The site on this Mycobacteriaceae cyclase/dehydrase poses a mixed chemical problem. Acidic side chains lie close to aromatic rings, prolines and exposed loop backbone, so a binder must cover nonpolar surface while still giving the polar groups partners. The binder here is a nanobody, numbered sequentially along its chain.

Target sequence: MAVFSRARTIPAGTERIWELLGDVGALSSWARLVDHSCVLTTGPHGDLIGTTRRVQIGRTTLVERITEFDPPRALSYQICGLPPQLGNVVNRWVLSPTAGGTVVTLTTTVESGPGVLRRAAAALAARMPARRSAVLLDDLADRITEECHV

Starting nanobody: QVQLQESGGGLVQAGSSLRLACAATGSISSAYQLGWYRQAPGKQRGMVAIIFRGGSTIYADSVKGRFTISRDNAKNTVYLQMNSLKPEDTATYYCHAMIWDGSSYNRYADSYWGQGTQVTVSS

Here is the predicted structure of the unmutated complex.
Amino acid sequence: MAVFSRARTIPAGTERIWELLGDVGALSSWARLVDHSCVLTTGPHGDLIGTTRRVQIGRTTLVERITEFDPPRALSYQICGLPPQLGNVVNRWVLSPTAGGTVVTLTTTVESGPGVLRRAAAALAARMPARRSAVLLDDLADRITEECHV
Amino acid sequence: QVQLQESGGGLVQAGSSLRLACAATGSISSAYQLGWYRQAPGKQRGMVAIIFRGGSTIYADSVKGRFTISRDNAKNTVYLQMNSLKPEDTATYYCHAMIWDGSSYNRYADSYWGQGTQVTVSS
Repeated sequence: MAVFSRARTIPAGTERIWELLGDVGALSSWARLVDHSCVLTTGPHGDLIGTTRRVQIGRTTLVERITEFDPPRALSYQICGLPPQLGNVVNRWVLSPTAGGTVVTLTTTVESGPGVLRRAAAALAARMPARRSAVLLDDLADRITEECHV
Repeated sequence: QVQLQESGGGLVQAGSSLRLACAATGSISSAYQLGWYRQAPGKQRGMVAIIFRGGSTIYADSVKGRFTISRDNAKNTVYLQMNSLKPEDTATYYCHAMIWDGSSYNRYADSYWGQGTQVTVSS
């Protein structure tokens, strides 16, 4: 299992950050890596757990399933459509209020299958999801900061 | 403590329109999402429409182009405009809200449901 974590302090309350993050179908409105995003399916409950979204990054189509939706504090989703040697990939966002804003932590977890070669390949391949996570966090912070200056 | 009350249901002929309203006893301006769900007898409850705080909407495929969700924060009300109604739209319609009351740093948004309003569409 590989775990990568990044955090930034954003000068906004959790509710304003959640307006972007919790609108799960509108990821492409702030994430510059994402060419298109939309909600595919939703569950019968209002908590969005089990909801799936399509995320298009260049030629790559990802389907992400919401596994945690606790506004305004936490969002988790499983990422499908990645190479199978990556195994199970999960992103978790946590918003922690502070006196001057919000600490936003994005954690990427990659669970590899058994075997030394599979674990080694997954560790190398996990660098791409981790880099994408850092870009997503920077894009979120930049979008909030741009709104403050306008 | 938010209470939601639906209104506007009834019996109509296929092809007719109805407008559902959901009145809240508390402010909905801080709601992260407001939505309509429906349940027909013998079926699981399903999403019909959701409106997010920022104004984005999503719809079930079966209602796209016919139904429109909207919100009026000043009246603390969410609406569902239902056009071109079909017999398969027959269900109890439930209003839903996820609202953070803003009074506590570490609290989750709470989920609130209305009691439901019946919509029956005859052929």

All structures and outcomes below are computed predictions, and none has been measured. Each variant carries edits to the nanobody and is compared with the template, the best design up to that point.

## Variant R53K+S56F

R53K+S56F, in CDR2, is predicted to destabilize the complex greatly. In the template, Arg53 forms a salt bridge with target Glu19, and Ser56 hydrogen-bonds to target Asp23. The variant has no reliable pose, so its contacts are unknown. Lysine keeps the charge, whereas phenylalanine replaces a hydroxyl with a bulky ring, a plausible but unisolated cause.

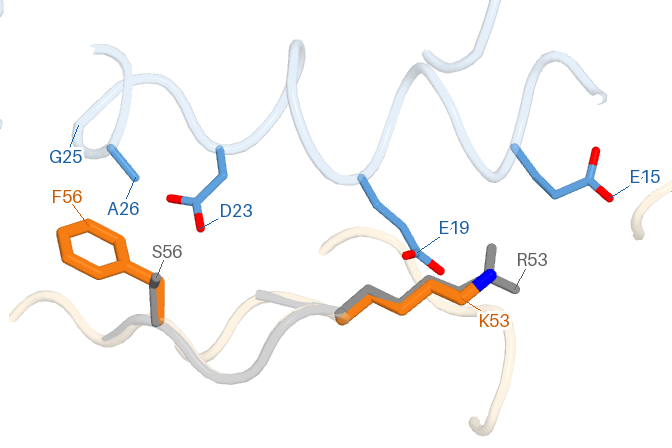
R53K+S56F laid onto the template's pose near Glu15, Glu19 and Asp23, with old side chains gray, new ones orange and target residues blue. Each close-up shows one of several predicted models, with close polar atoms joined by dashes; only those that persist from model to model count as bonds in the text.

## Variant Q33F

Q33F, in CDR1, is also predicted to destabilize the complex greatly. Gln33 hydrogen-bonds to the backbone of target Gly46 and touches target Leu48. With phenylalanine, no dependable pose emerges. The loop backbone probably needs a polar partner, which the ring cannot supply.

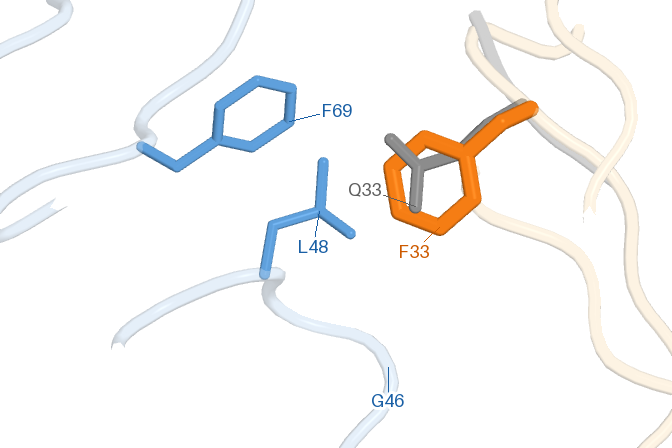
Q33F near target Gly46, Leu48 and Phe69.

## Variant R53K+G54S

The CDR2 pair R53K+G54S is predicted to stabilize the complex and becomes the template. Lys53 keeps the salt bridge to target Glu19 but gives up contact with Glu15. Where Gly54 had no steady partner, Ser54 adds a second hydrogen bond to target Asp23. Binder Trp100 also gains contact with target Trp18 and Pro71, while a few contacts elsewhere lapse. The new hydroxyl may explain the gain, although the edits are not separated. Lysine is evidently acceptable at 53, which points to S56F in the first variant.

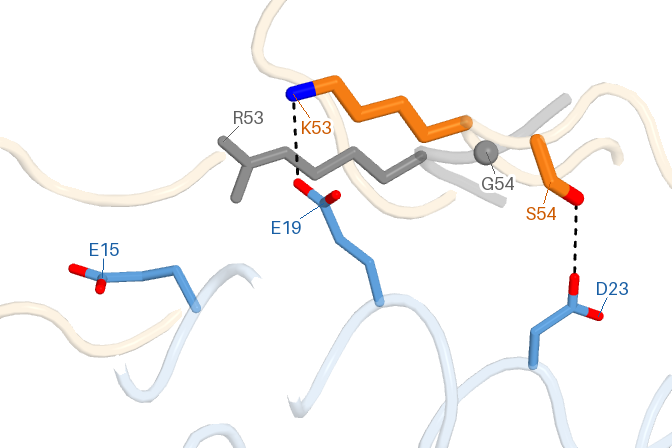
R53K+G54S beside target Glu15, Glu19 and Asp23.

## Variant D101S

D101S, in CDR3, is predicted to stabilize the complex and is carried forward. Neither residue steadily touches the target, so contacts do not explain the result. Removing a negative charge may help in approaching an acidic site.

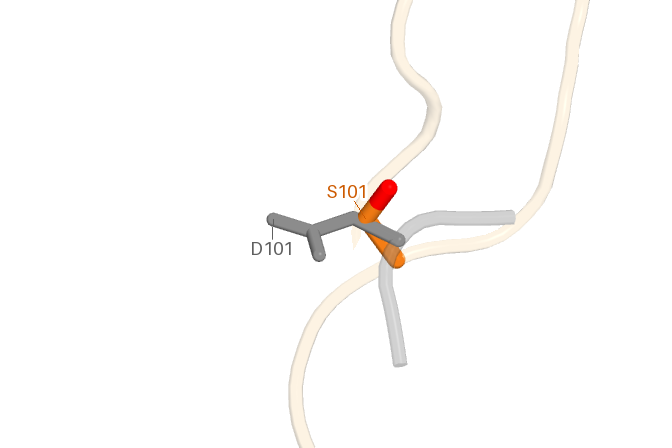
D101S, with no target residue close enough to be drawn.

## Variant Y32F+R107K

Y32F+R107K is predicted to stabilize the complex, and both edits enter the template. In CDR1, Phe32 rests against target Trp18 and Pro71 as tyrosine did, so the hydroxyl appears dispensable. In CDR3, Lys107 retains contact with target Glu15 and Pro72 and a backbone hydrogen bond to Arg73, but loses arginine's salt bridge to Glu15. Binder Met98 gains contact with target Phe69. Neither edit can be credited alone.

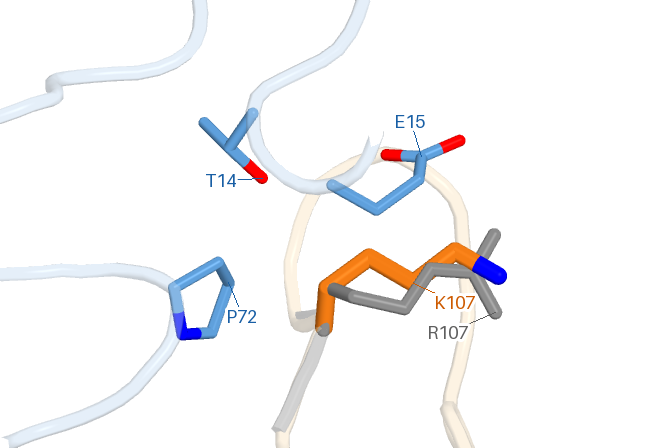
R107K near target Thr14, Glu15 and Pro72.

## Variant F32H+K107I

F32H+K107I is predicted to destabilize the complex. The more polar His32 still meets target Trp18 but trades Pro71 for Gly22. Ile107 preserves lysine's contacts without its charge, and binder Trp100 loses a hydrogen bond to target Glu19. Poorer nonpolar packing or the missing charge could be responsible.

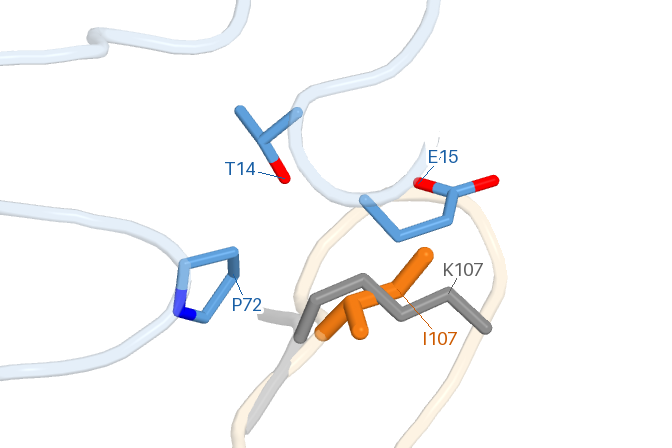
K107I near target Thr14, Glu15 and Pro72.

## Variant H96Q+W100Y

In CDR3, H96Q+W100Y is predicted to destabilize the complex. Gln96 lies against target Gly46 just as histidine does. Trp100 spans target Glu15, Trp18, Pro71 and Pro72 and hydrogen-bonds to Glu19, whereas the smaller Tyr100 loses both Trp18 and that bond. These losses are the likelier cause, and they appear to outweigh gains elsewhere, including a salt bridge from binder Lys107 to target Glu15.

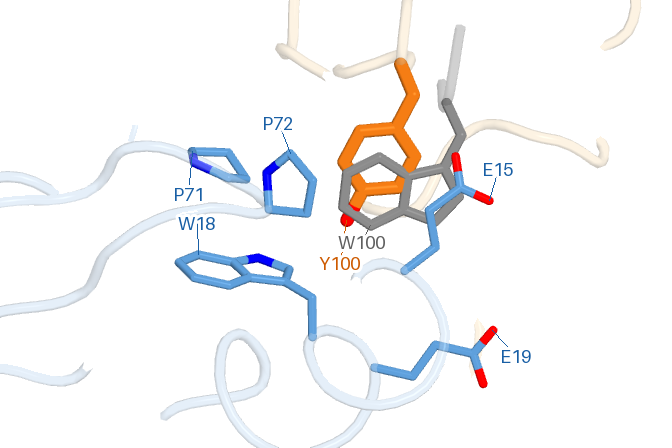
W100Y among target Glu15, Trp18, Glu19, Pro71 and Pro72.

## Variant S104H+Y108I

S104H+Y108I, also in CDR3, leaves predicted stability about the same, and the template stands. Ser104 only grazes target Pro97, while His104 settles against it and hydrogen-bonds to the Thr98 backbone. Ile108 loses tyrosine's faint contact with target Pro71 and Pro72. Either these positions matter little or the effects cancel.

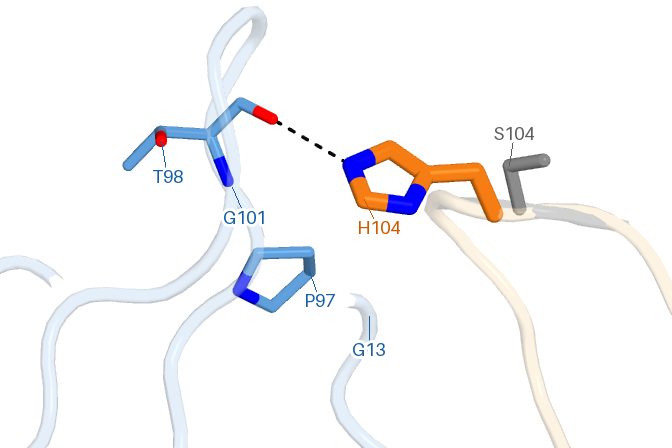
S104H near target Pro97 and Thr98.

## Variant F32A+Y105T

F32A+Y105T is predicted to destabilize the complex. Ala32 no longer reaches target Trp18 or Pro71. In CDR3, Tyr105 covers target Thr98 and Ala99, but Thr105 merely brushes Pro97. Both edits remove an aromatic ring, so lost packing probably explains the result, in unknown shares.

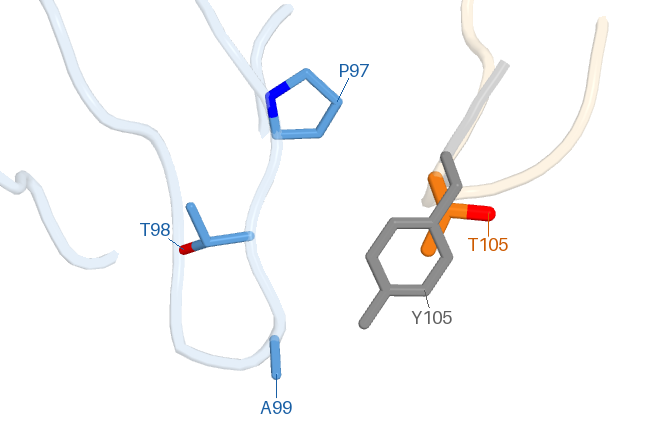
Y105T near target Pro97, Thr98 and Ala99.

## Variant I58T+Y108T

With I58T+Y108T, predicted stability is essentially unchanged, and neither edit is kept. In CDR2, Thr58 touches target Val39 as isoleucine does, perhaps because both are similarly branched. Thr108 remains marginal, skimming target Pro72 and Arg73, and binder Lys107 loses contact with Pro72. Again, position 108 seems not to need its ring.

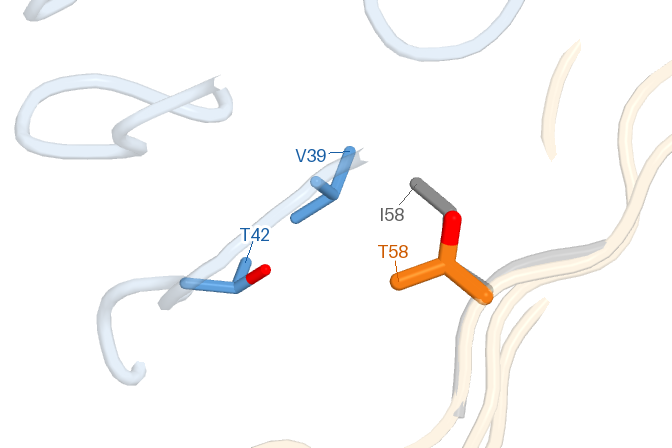
I58T near target Val39 and Thr42.

## Variant Q33F+K107R

Q33F+K107R is predicted to destabilize the complex. Phe33 leans on target Leu48 but forfeits the hydrogen bond to the Gly46 backbone, and binder Met98 loses target Phe69. Arg107 restores the salt bridge to target Glu15. Given the earlier result for Q33F alone, that edit is the likelier cause.

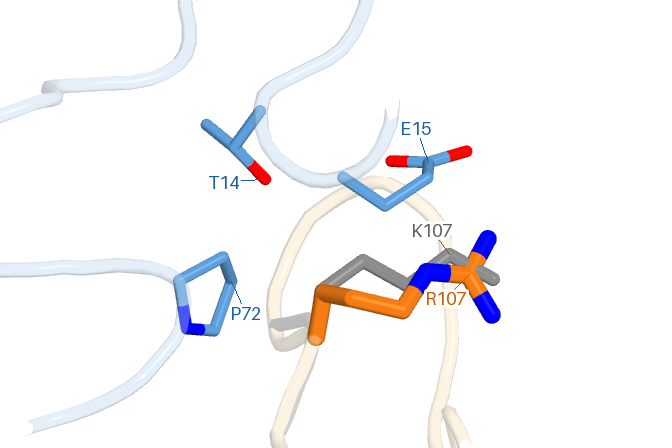
K107R near target Thr14, Glu15 and Pro72.

## Variant F52T+S56E

The CDR2 pair F52T+S56E is predicted to destabilize the complex severely. In the template, Phe52 lies against target Asp23 and Ser56 hydrogen-bonds to it. The variant cannot be placed reliably. Threonine offers less cover and glutamate brings a like charge toward the aspartate, so either could contribute.

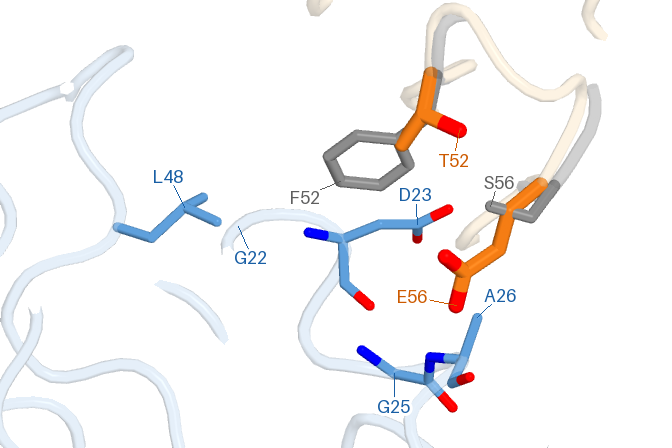
F52T+S56E laid onto the template's pose near target Gly22, Asp23 and Leu48.

## Variant I50R+S54I

I50R+S54I, again in CDR2, is predicted to destabilize the complex greatly. Ile50 scarcely reaches target Leu48, whereas Arg50 hydrogen-bonds to the backbone of target His45. However, binder Gln33 and His96 lose target Gly46, and binder Met98 loses target Phe69, suggesting that the long arginine disturbs its neighbors. Ile54 also replaces a hydrogen bond to target Asp23 with nonpolar contact, a poor match for a carboxylate.

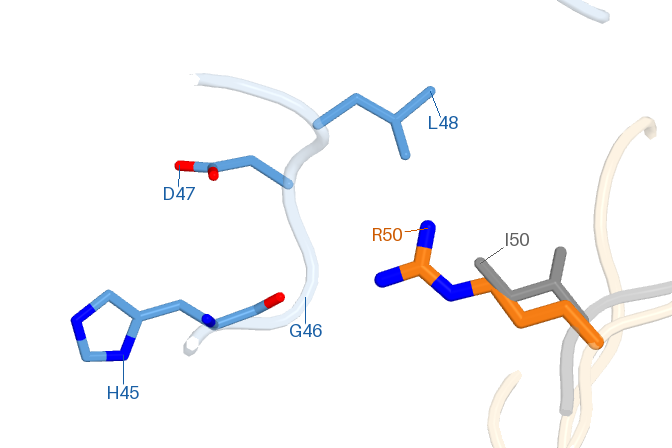
I50R beside target His45, Gly46, Asp47 and Leu48.

## Variant I58Y+N106T

I58Y+N106T is predicted to destabilize the complex. Tyr58 keeps target Val39, reaches Gly25, and hydrogen-bonds to Asp23 and the Ala26 backbone. In CDR3, Thr106 loses asparagine's hydrogen bond to target Arg73 and finds no other steady partner. That loss may dominate, or tyrosine may carry a cost that its contacts do not reveal.

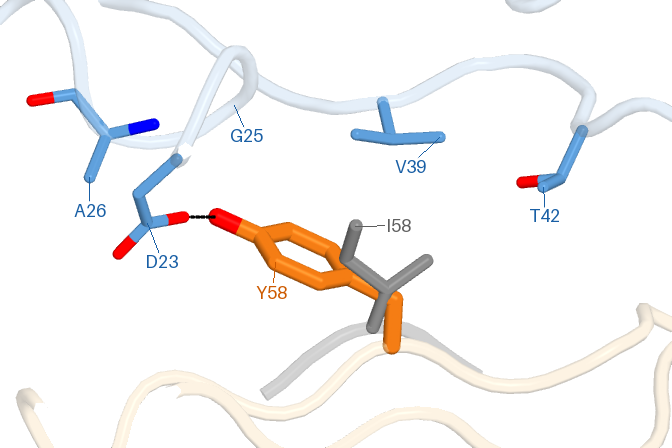
I58Y near target Asp23, Gly25, Ala26 and Val39.

## Variant S54D

S54D, in CDR2, is predicted to destabilize the complex greatly. Ser54 hydrogen-bonds to target Asp23, and the aspartate variant yields no trustworthy pose. Replacing a donor with a second carboxylate probably turns attraction into repulsion.

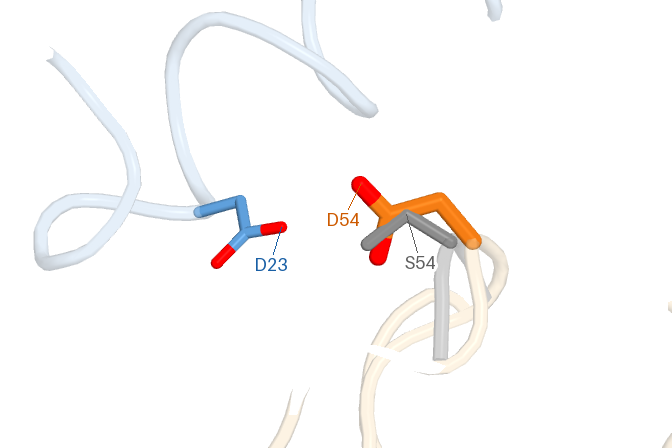
S54D laid onto the template's pose beside target Asp23.

## What the target favors

The best design is the last template, carrying Y32F+R53K+G54S+D101S+R107K. Its complex is predicted to be far more stable than the starting one, and its interface is modelled with confidence.

Final nanobody: QVQLQESGGGLVQAGSSLRLACAATGSISSAFQLGWYRQAPGKQRGMVAIIFKSGSTIYADSVKGRFTISRDNAKNTVYLQMNSLKPEDTATYYCHAMIWSGSSYNKYADSYWGQGTQVTVSS

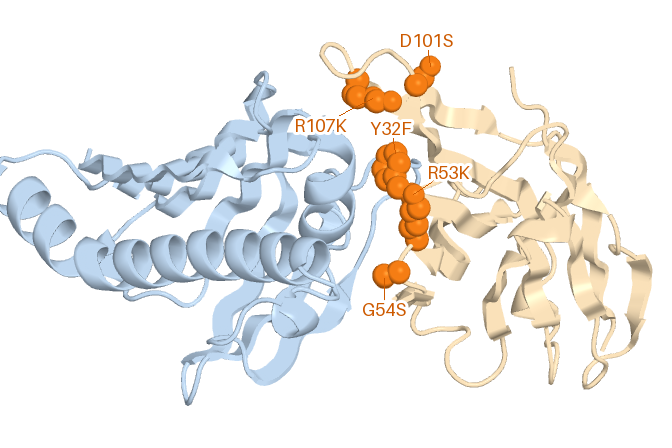
The whole final complex, with the target pale blue, the binder pale orange and side chains that differ from the start as orange spheres.

The predictions favor donors and positive charge opposite the target's acids: small hydroxyls at binder positions 54 and 56 for Asp23, and lysine at 53 for Glu19. They favor aromatic cover from binder Phe32 and Trp100 over target Trp18 and Pro71, with Phe52 against target Asp23 and Tyr105 against target Thr98 and Ala99, although these rings change only in paired edits. Binder Gln33 supplies a polar partner for the target's Gly46 backbone, while binder Asn106 and the Lys107 backbone engage target Arg73. Positions 104 and 108 appear tolerant, and 58 accepts a small branched residue.

The predictions disfavor acidic or bulky nonpolar residues at 54 and 56, phenylalanine at 33, and shrinking the interface aromatics. They also give little reason to add a hydrogen bond or salt bridge at the expense of contacts already in place.